# Fitting an antibody to a surface of mixed charge

How can a binder grip a surface where acidic and basic side chains crowd around a few hydrophobic ones? Burying a charge costs it its water, so the binder must offer a partner in return. This site on ribonuclease P protein component 1, from Candidatus Thermoplasmatota, poses that problem to an antibody Fv. Every structure and binding outcome here comes from computation, not measurement.

Target: MDMNERLLIKGELIGKSTTVVKSTDPTWVGKSGVIVDETKNTFTIEIDGDEKVIAKDIAAFEFIIDGEKFTIEGSRLRYRPEDRIKKAR

Starting Fv: VH: QITLKESGPTLVKPTQTLTLTCTFSGFPLSSDVDLSSWIRQPPGKALEWLASIIPGDYKRNNPSLKSRLTVTKDTSKNQVVLTMTNMDPVDTATYYCARQDDDYTGDDDGNIWGQGTLVTVSS VL: DIQMTQSPSSLSTSVGDRVTITCRASQDISFDLAWYQQKPGKAPKLLIYAADDLASGVASRFSGSGSGTDFTFTISSLQPEDVATYFCQQDSPEPLTFGQGTKLEIK

This is the structural model for those sequences.
């Protein structure tokens, strides 16, 4: 596992921008926005002033860290950060 | 207090379609916090997960049963409905619905099951 | 699919005894394991989540331990009201899978 991917998976995601690059819900593909809330299985993403809910494991999410793109399968982002950190230990 | 109750036929014939309804009381259904699942338990055997609706109305089916299962949510009736086609005697089981708040961390009453309903499949 | 194997399948012991039940996963599930109690005619009740965290309102005589593939559920001092079937459940990846259960009785 890439160190930057590990830090992303274990880190707080609320406030980060993301792009949905794959989804079984095709209305999401290509959408970009800021993560404004997170549950065990979902993100709430603000897109053009609207908050929309997506299931993590139907999609892959792209993040940009220090100018580099990282694509993470949403199933690897399951749980809230505090629970992901606990389980990774 | 939140409660869930399964309802539907208790006896079906082989090849028939089973429809079970889970009625929520004390909680309005919501797409942003409702994780609803159907689980069954054949007599004397382990529990088996059938299907879930997670927040945002995304649906999951056990892949071993995938084409036989449909789960729908009717917020106007506060109900989640399971449909299972082509019933067979091996499908005889107690069927449960369950609800988890997707923000659940184990500190609340966020893990709630119905009492279950026995469905017998026989000629 | 992840297979969960419990041991023993049944257990008969005395009030006040320590009870130990094990659960083995067919592959590494980290801490993604829950323990449930089910009494006859009743719905399952969550006791332990994340392998070792006690659910709200659950008596302190119940505990869990383990990680990876090998997990243990313990009742430190068996009480009459603890007669039930106990089972583990993983939710790491779908499909969610359950152990076959351990029927606990009092001698």
């Amino acid at each position: 596992m890439d160190m930057n991917e590990r830090l992303l998976i274990k880190g707080e995601l609320i406030g980060k921008s993301t792009t949905v690059v794959k989804s079984t819900d095709p209305t999401w593909v290509g959408k970009s926005g800021v993560i404004v809330d997170e549950t065990k299985n979902t993100f709430t993403i603000e897109i053009d002033g609207d908050e929309k809910v997506i299931a993590k494991d139907i999609a892959a999410f792209e993040f940009i860290i220090d100018g580099e793109k990282f694509t993470i399968e949403g199933s690897r982002l399951r749980y809230r950060p505090e629970d992901r950190i606990k389980k990774a230990r | 207090q939140i409660t869930l109750k399964e309802s539907g036929p208790t006896l079906v014939k082989p090849t028939q379609t089973l429809t079970l309804t889970c009625t929520f009381s004390g909680f309005p259904l919501s797409s942003d916090v409702d994780l609803s699942s159907w689980i069954r338990q054949p007599p004397g055997k382990a529990l088996e997960w059938l299907a879930s609706i997670i927040p945002g109305d995304y649906k999951r089916n056990n892949p071993s049963l995938k084409s036989r299962l449909t789960v729908t949510k009717d917020t106007s009736k506060n109900q989640v409905v399971l449909t299972m086609t082509n019933m067979d005697p091996v499908d005889t089981a107690t069927y449960y619905c369950a609800r988890q708040d997707d923000d659940y961390t184990g500190d609340d009453d966020g893990n709630i099951w119905g009492q279950g309903t026995l469905v017998t499949v026989s000629s | 699919d992840i297979q969960m194997t419990q041991s023993p399948s049944s257990l008969s012991t005395s009030v006040g005894d320590r009870v130990t039940i094990t659960c083995r996963a067919s592959q590494d599930i980290s801490f993604d394991l829950a323990w449930y109690q089910q009494k006859p005619g009743k719905a399952p009740k969550l006791l332990i989540y994340a392998a070792d965290d006690l659910a709200s309102g659950v008596a302190s005589r119940f505990s869990g331990s383990g990680s990876g593939t090998d997990f243990t559920f313990t009742i430190s001092s068996l009480q009459p009201e603890d007669v039930a079937t106990y089972f583990c459940q993983q939710d790491s990846p779908e499909p969610l899978t359950f152990g076959q259960g351990t029927k606990l009785e009092i001698k």

HC and LC mark the binder's heavy and light chains, and unmarked residues are the target's. Numbering runs sequentially along each chain.

## Variant 1

What does HC Tyr58Leu + LC Ala50Trp do to the starting design?

Prediction: The pair is predicted to be deleterious. HC Tyr58 originally hydrogen-bonds to Asp25 and Trp28 and rests against Asp25, Ile54, Ala55 and Ile58, while LC Ala50 has no steady partner. Leucine lacks the ring and hydroxyl, and tryptophan adds bulk. Either could explain why no reliable complex emerges.

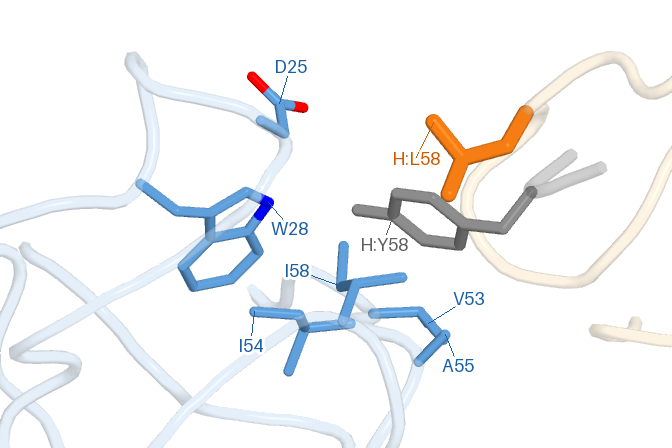
HC Tyr58Leu near Asp25, Trp28 and Ile54, with the old side chain gray, the new one orange and target residues blue. Here and below, any dashes link polar atoms that lie close in one sampled model; the description keeps to bonds found in a majority of the models.

## Variant 2

How does HC Pro55Gln + LC Asp91Ser fare?

Prediction: It is predicted to be strongly deleterious, with no dependable placement. HC Pro55 lay against Thr42, while LC Asp91 formed a salt bridge with Lys40 and a backbone hydrogen bond with Arg78. Lost loop rigidity or lost charge could be responsible.

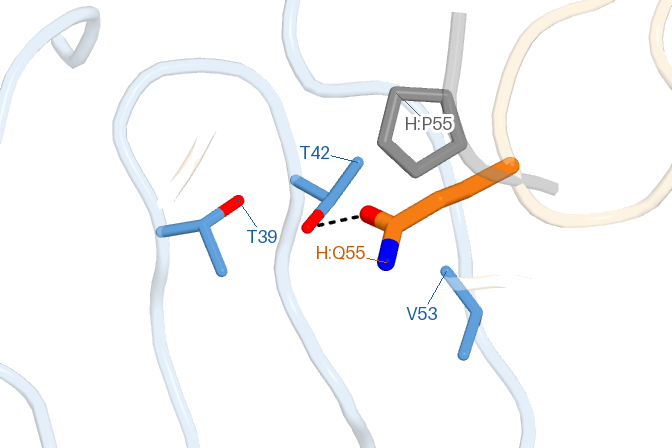
HC Pro55Gln beside Thr39, Thr42 and Val53.

## Variant 3

What follows from HC Pro55Trp + HC Tyr58Lys?

Prediction: The effect is predicted to be neutral. HC Lys58 keeps none of tyrosine's contacts, but HC Trp55 spreads across Asn41, Thr42 and Ala55. The binder shifts, trading HC Arg60's salt bridge with Asp57 for one between LC Asp52 and Lys86. These gains may offset the losses.

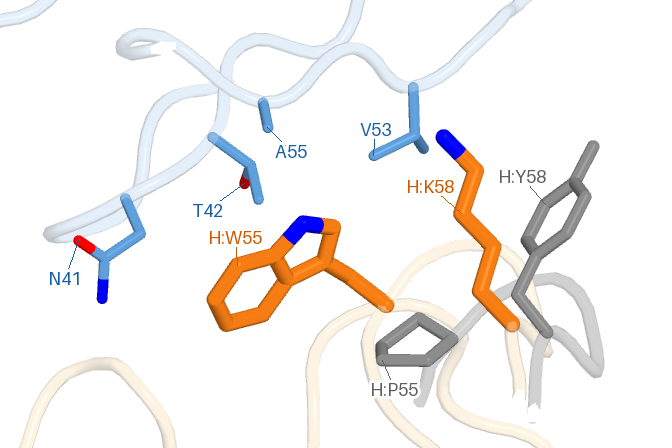
HC Pro55Trp + HC Tyr58Lys near Asn41, Thr42 and Ala55, with the old binder overlaid on the new pose.

## Variant 4

What happens with HC Asp32Leu + HC Arg60Gln?

Prediction: This variant is predicted to be deleterious, and its placement is uncertain. HC Asp32 had no steady contact, whereas HC Arg60 paired with Asp57. Uncharged glutamine cannot keep that salt bridge, a plausible but unisolated cause.

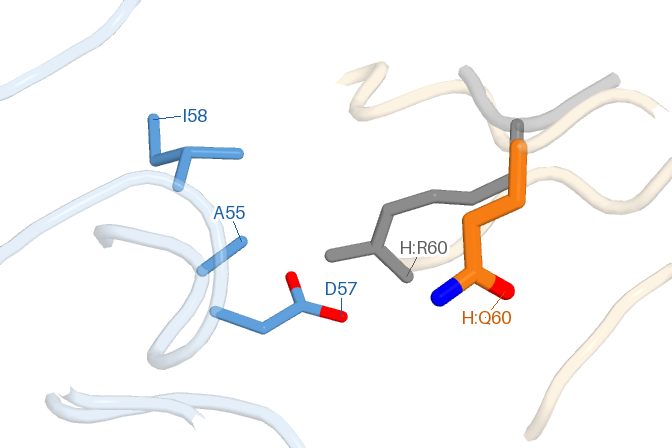
HC Arg60Gln near Asp57, overlaid on the earlier pose.

## Variant 5

How does LC Asp52Leu + LC Asp53Ile compare?

Prediction: The exchange is predicted to be neutral. Neither aspartate had a steady partner. LC Ile53 now leans on Asp83 and Lys86, and LC Leu52 grazes Lys86, but HC Tyr58 loses Asp25. Hydrophobic contact with these charged residues seems to offer little net gain.

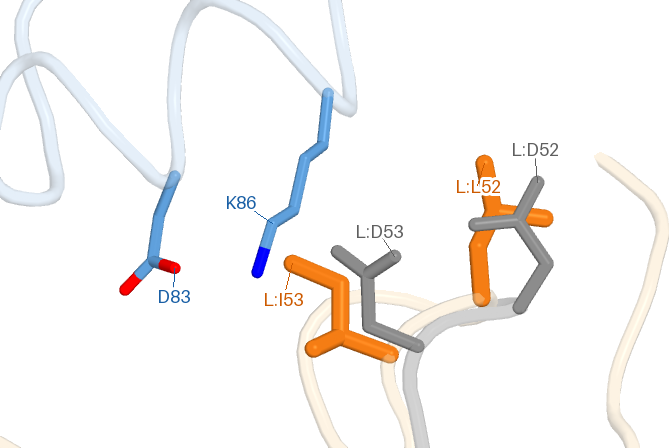
LC Asp52Leu + LC Asp53Ile beside Asp83 and Lys86, in the new pose.

## Variant 6

What comes of HC Tyr58Arg + LC Asp32Gly + LC Asp91Lys?

Prediction: Together they are predicted to be strongly deleterious, leaving no convincing complex. The HC Tyr58 ring disappears, as does the LC Asp32 side chain, whose residue packed and hydrogen-bonded with Tyr79. Charge reversal at LC 91 probably also turns attraction to Lys40 into repulsion.

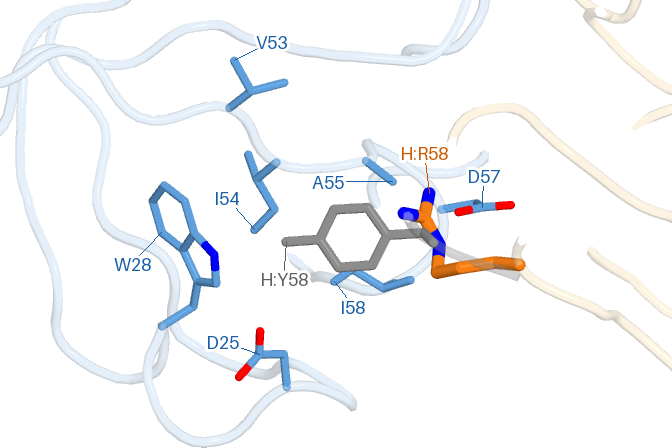
HC Tyr58Arg among Asp25, Trp28, Ile54 and Asp57.

## Variant 7

What is the effect of LC Ser30Ile + LC Leu96Ile?

Prediction: It is predicted to be neutral. LC Ser30 only brushed Lys87, and isoleucine merely brushes Lys87 and Arg89. LC 96 has no steady contact in either form, so both positions appear peripheral.

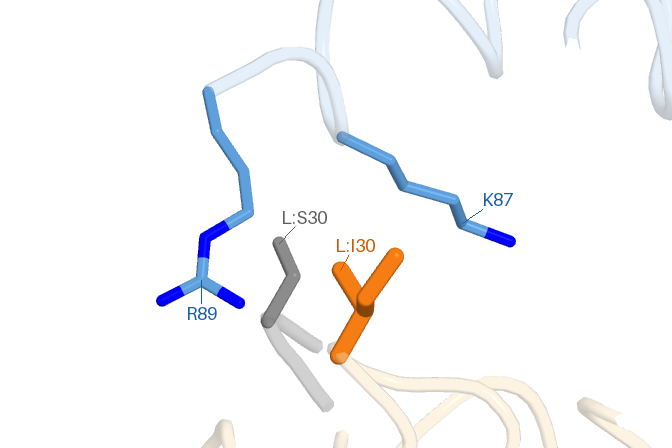
LC Ser30Ile near Lys87 and Arg89.

## Variant 8

Where does HC Ile54Thr + HC Tyr58Leu + LC Asp52Ser lead?

Prediction: The combination is predicted to be strongly deleterious and yields no reliable pose. HC Ile54 and HC Tyr58 both covered Ala55, while LC Asp52 was unengaged. A smaller, polar threonine and the missing ring may together undermine this hydrophobic patch.

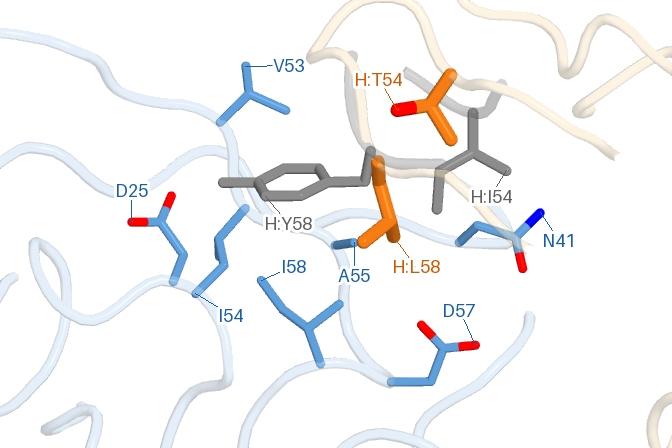
HC Ile54Thr + HC Tyr58Leu around Ile54 and Ala55, overlaid on the earlier pose.

## Variant 9

What about HC Tyr58Phe + HC Thr105Ser?

Prediction: This pair is predicted to be neutral. Phenylalanine gives up the hydrogen bonds to Asp25 and Trp28 but sits against Val53, Ile54 and Ala55, suggesting that the hydroxyl is dispensable. HC 105, previously unengaged, just reaches Asp83.

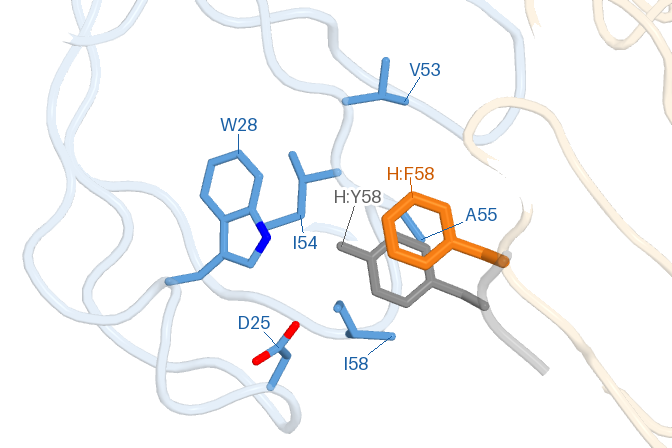
HC Tyr58Phe beside Val53, Ile54 and Ala55.

## Variant 10

How does HC Tyr58Phe + HC Thr105Ser + LC Asp91Ser turn out?

Prediction: It is predicted to be strongly deleterious, with no settled pose. Only LC Asp91Ser separates it from variant 9, so that mutation accounts for the drop in this background. The likely reason is that serine cannot balance the charge of Lys40.

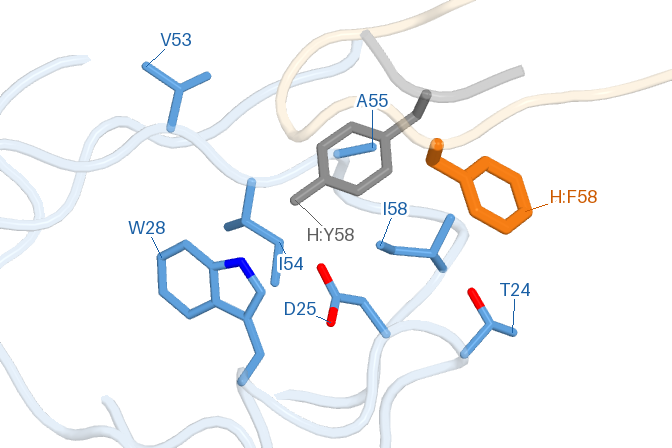
HC Tyr58Phe near Thr24, Asp25, Trp28 and Ile54.

## Variant 11

What does HC Pro55Val + LC Asp91Leu do?

Prediction: These mutations are predicted to be strongly deleterious, and the complex is poorly defined. Valine might replace proline against Thr42, but leucine, though similar to aspartate in shape, offers Lys40 no charge. The starting design remains the best design so far.

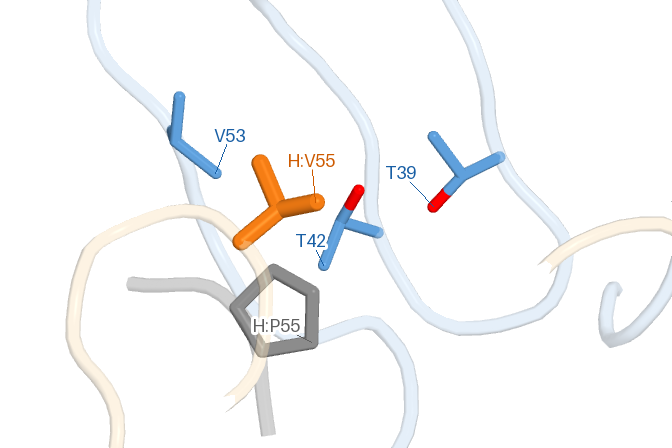
HC Pro55Val beside Thr39, Thr42 and Val53.

## Variant 12

What results from HC Asp103Gly + HC Thr105Tyr?

Prediction: The pair is predicted to be beneficial and is carried forward. HC 103 loses its salt bridge with Arg80, only skimming Lys40 and Arg80, and HC 105 still lacks a steady partner. Between them, however, HC Tyr104 now hydrogen-bonds to Asp37 and lies against Asp37 and Glu38. Glycine's flexibility may permit this, although neither mutation is tested alone. Elsewhere, HC Ile54 leaves Ala55 and HC Tyr58 leaves Asp25.

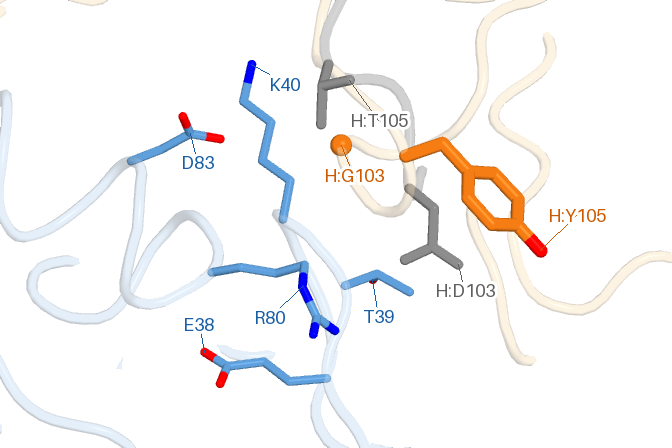
HC Asp103Gly + HC Thr105Tyr with Glu38, Lys40 and Arg80.

## Variant 13

How does HC Gly106Thr + HC Asp107Phe affect the best design so far?

Prediction: The change is predicted to be strongly deleterious, with no trustworthy placement. Neither original residue steadily touched the target, so contacts do not explain it. Bulkier side chains may distort the loop.

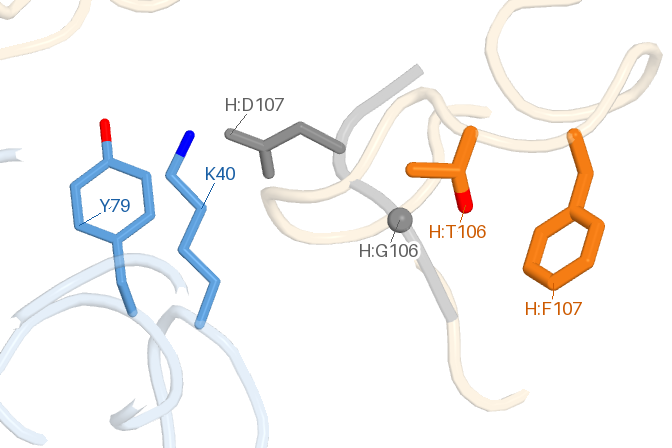
HC Gly106Thr + HC Asp107Phe with Lys40 and Tyr79, overlaid on the earlier pose.

## Variant 14

What happens with HC Asp32Arg + HC Val33Arg + HC Arg60Tyr?

Prediction: This set is predicted to be strongly beneficial and becomes part of the best design so far. HC 32 and HC 33 formerly grazed Thr39. As arginines they form salt bridges with Glu51 and Asp37 respectively, plausibly because long, positive side chains can reach this acidic edge. HC Tyr60 replaces the salt bridge to Asp57 with a hydrogen bond and packing.

Meanwhile, LC Asp32 pairs with Lys40 and HC Asp101 gains a backbone hydrogen bond with Arg80, while HC Tyr104 releases Asp37 and Glu38. No single mutation can be credited.

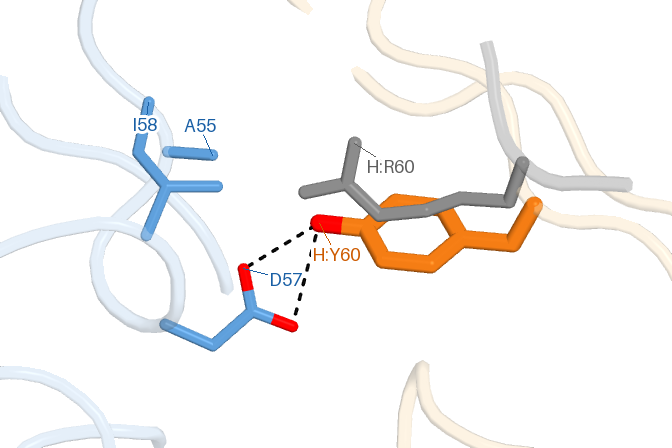
HC Arg60Tyr beside Ala55, Asp57 and Ile58.

## Variant 15

How does HC Asp101Tyr + LC Ala50Val fare?

Prediction: The variant is predicted to be strongly deleterious. HC Asp101 and LC Ala50 made backbone hydrogen bonds with Arg80 and Lys87 respectively. Tyrosine only brushes Arg80, and valine skims Arg80, Asp83 and Lys86. The added bulk may prevent a close approach.

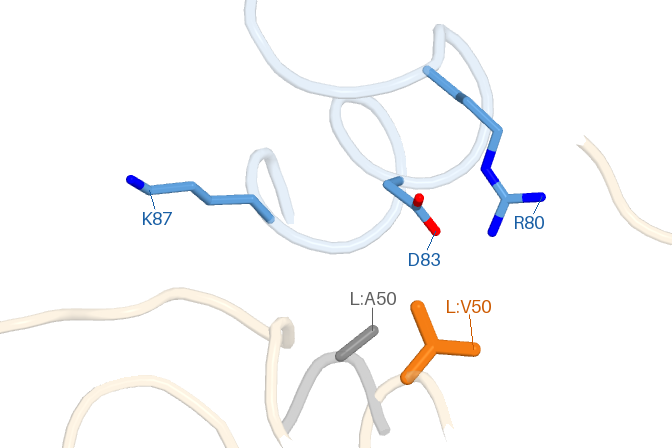
LC Ala50Val near Arg80, Asp83 and Lys87.

## Variant 16

What follows from HC Tyr58Asp + HC Asp102Leu + LC Ser30Val?

Prediction: The result is predicted to be strongly deleterious, with no credible pose. HC Asp102 nestled against Thr39, Lys40 and Asn41 through side-chain and backbone hydrogen bonds, and leucine's side chain can form none. HC Asp58 puts charge where a ring covered Ile54, Ala55 and Ile58. LC Ser30 merely grazed Tyr79, so it probably matters less.

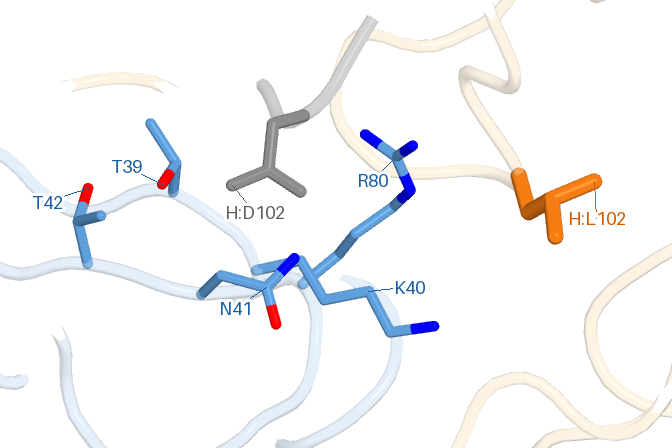
HC Asp102Leu at Thr39, Lys40 and Asn41, overlaid on the earlier pose.

## Variant 17

What does HC Tyr104Asn + LC Asp52Tyr + LC Ser92Gly do?

Prediction: It is predicted to be deleterious. LC 52 trades its salt bridge with Lys87 for packing, while HC 104 and LC 92 touch the target only lightly before and after. LC Asp32's bridge to Lys40 and the backbone bonds with Arg80 and Lys87 also vanish, suggesting a wider loosening.

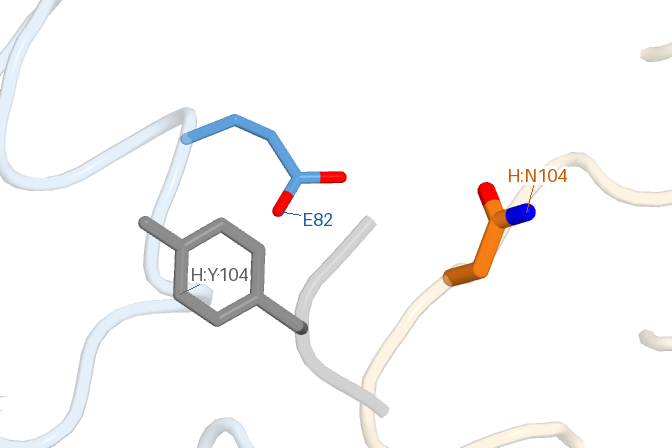
HC Tyr104Asn beside Glu82, in the new pose.

## What this target wants

The overall best is variant 14, predicted to be far better than the start. It carries HC Asp32Arg + HC Val33Arg + HC Arg60Tyr + HC Asp103Gly + HC Thr105Tyr.

Final Fv: VH: QITLKESGPTLVKPTQTLTLTCTFSGFPLSSRRDLSSWIRQPPGKALEWLASIIPGDYKYNNPSLKSRLTVTKDTSKNQVVLTMTNMDPVDTATYYCARQDDGYYGDDDGNIWGQGTLVTVSS VL: DIQMTQSPSSLSTSVGDRVTITCRASQDISFDLAWYQQKPGKAPKLLIYAADDLASGVASRFSGSGSGTDFTFTISSLQPEDVATYFCQQDSPEPLTFGQGTKLEIK

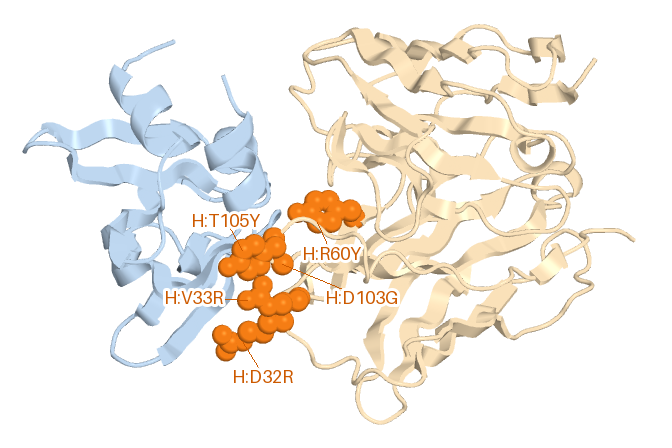
The final complex, with the target pale blue, the binder pale orange and side chains that differ from the start as orange spheres.

The predictions favor matching charge patch by patch. The clearest case is aspartate at LC 91 facing Lys40, joined in the final design by LC Asp32. LC Asp52 and LC Asp53 meet Lys87, while arginines at HC 32 and HC 33 reach Glu51 and Asp37. HC Asp102 supplies a short, polar fit to the Thr39–Asn41 loop.

They also favor an aromatic ring at HC 58 over Ile54 and Ala55, although lysine is tolerated alongside HC Trp55 in a shifted pose. Tyrosine at HC 60 against Asp57 and glycine at HC 103 belong to favored combinations.

They disfavor removing the charge at LC 91, along with combinations that add bulk at HC 101 and LC 50, or at HC 106 and HC 107. Extra hydrophobic side chains at the rim bring no predicted gain.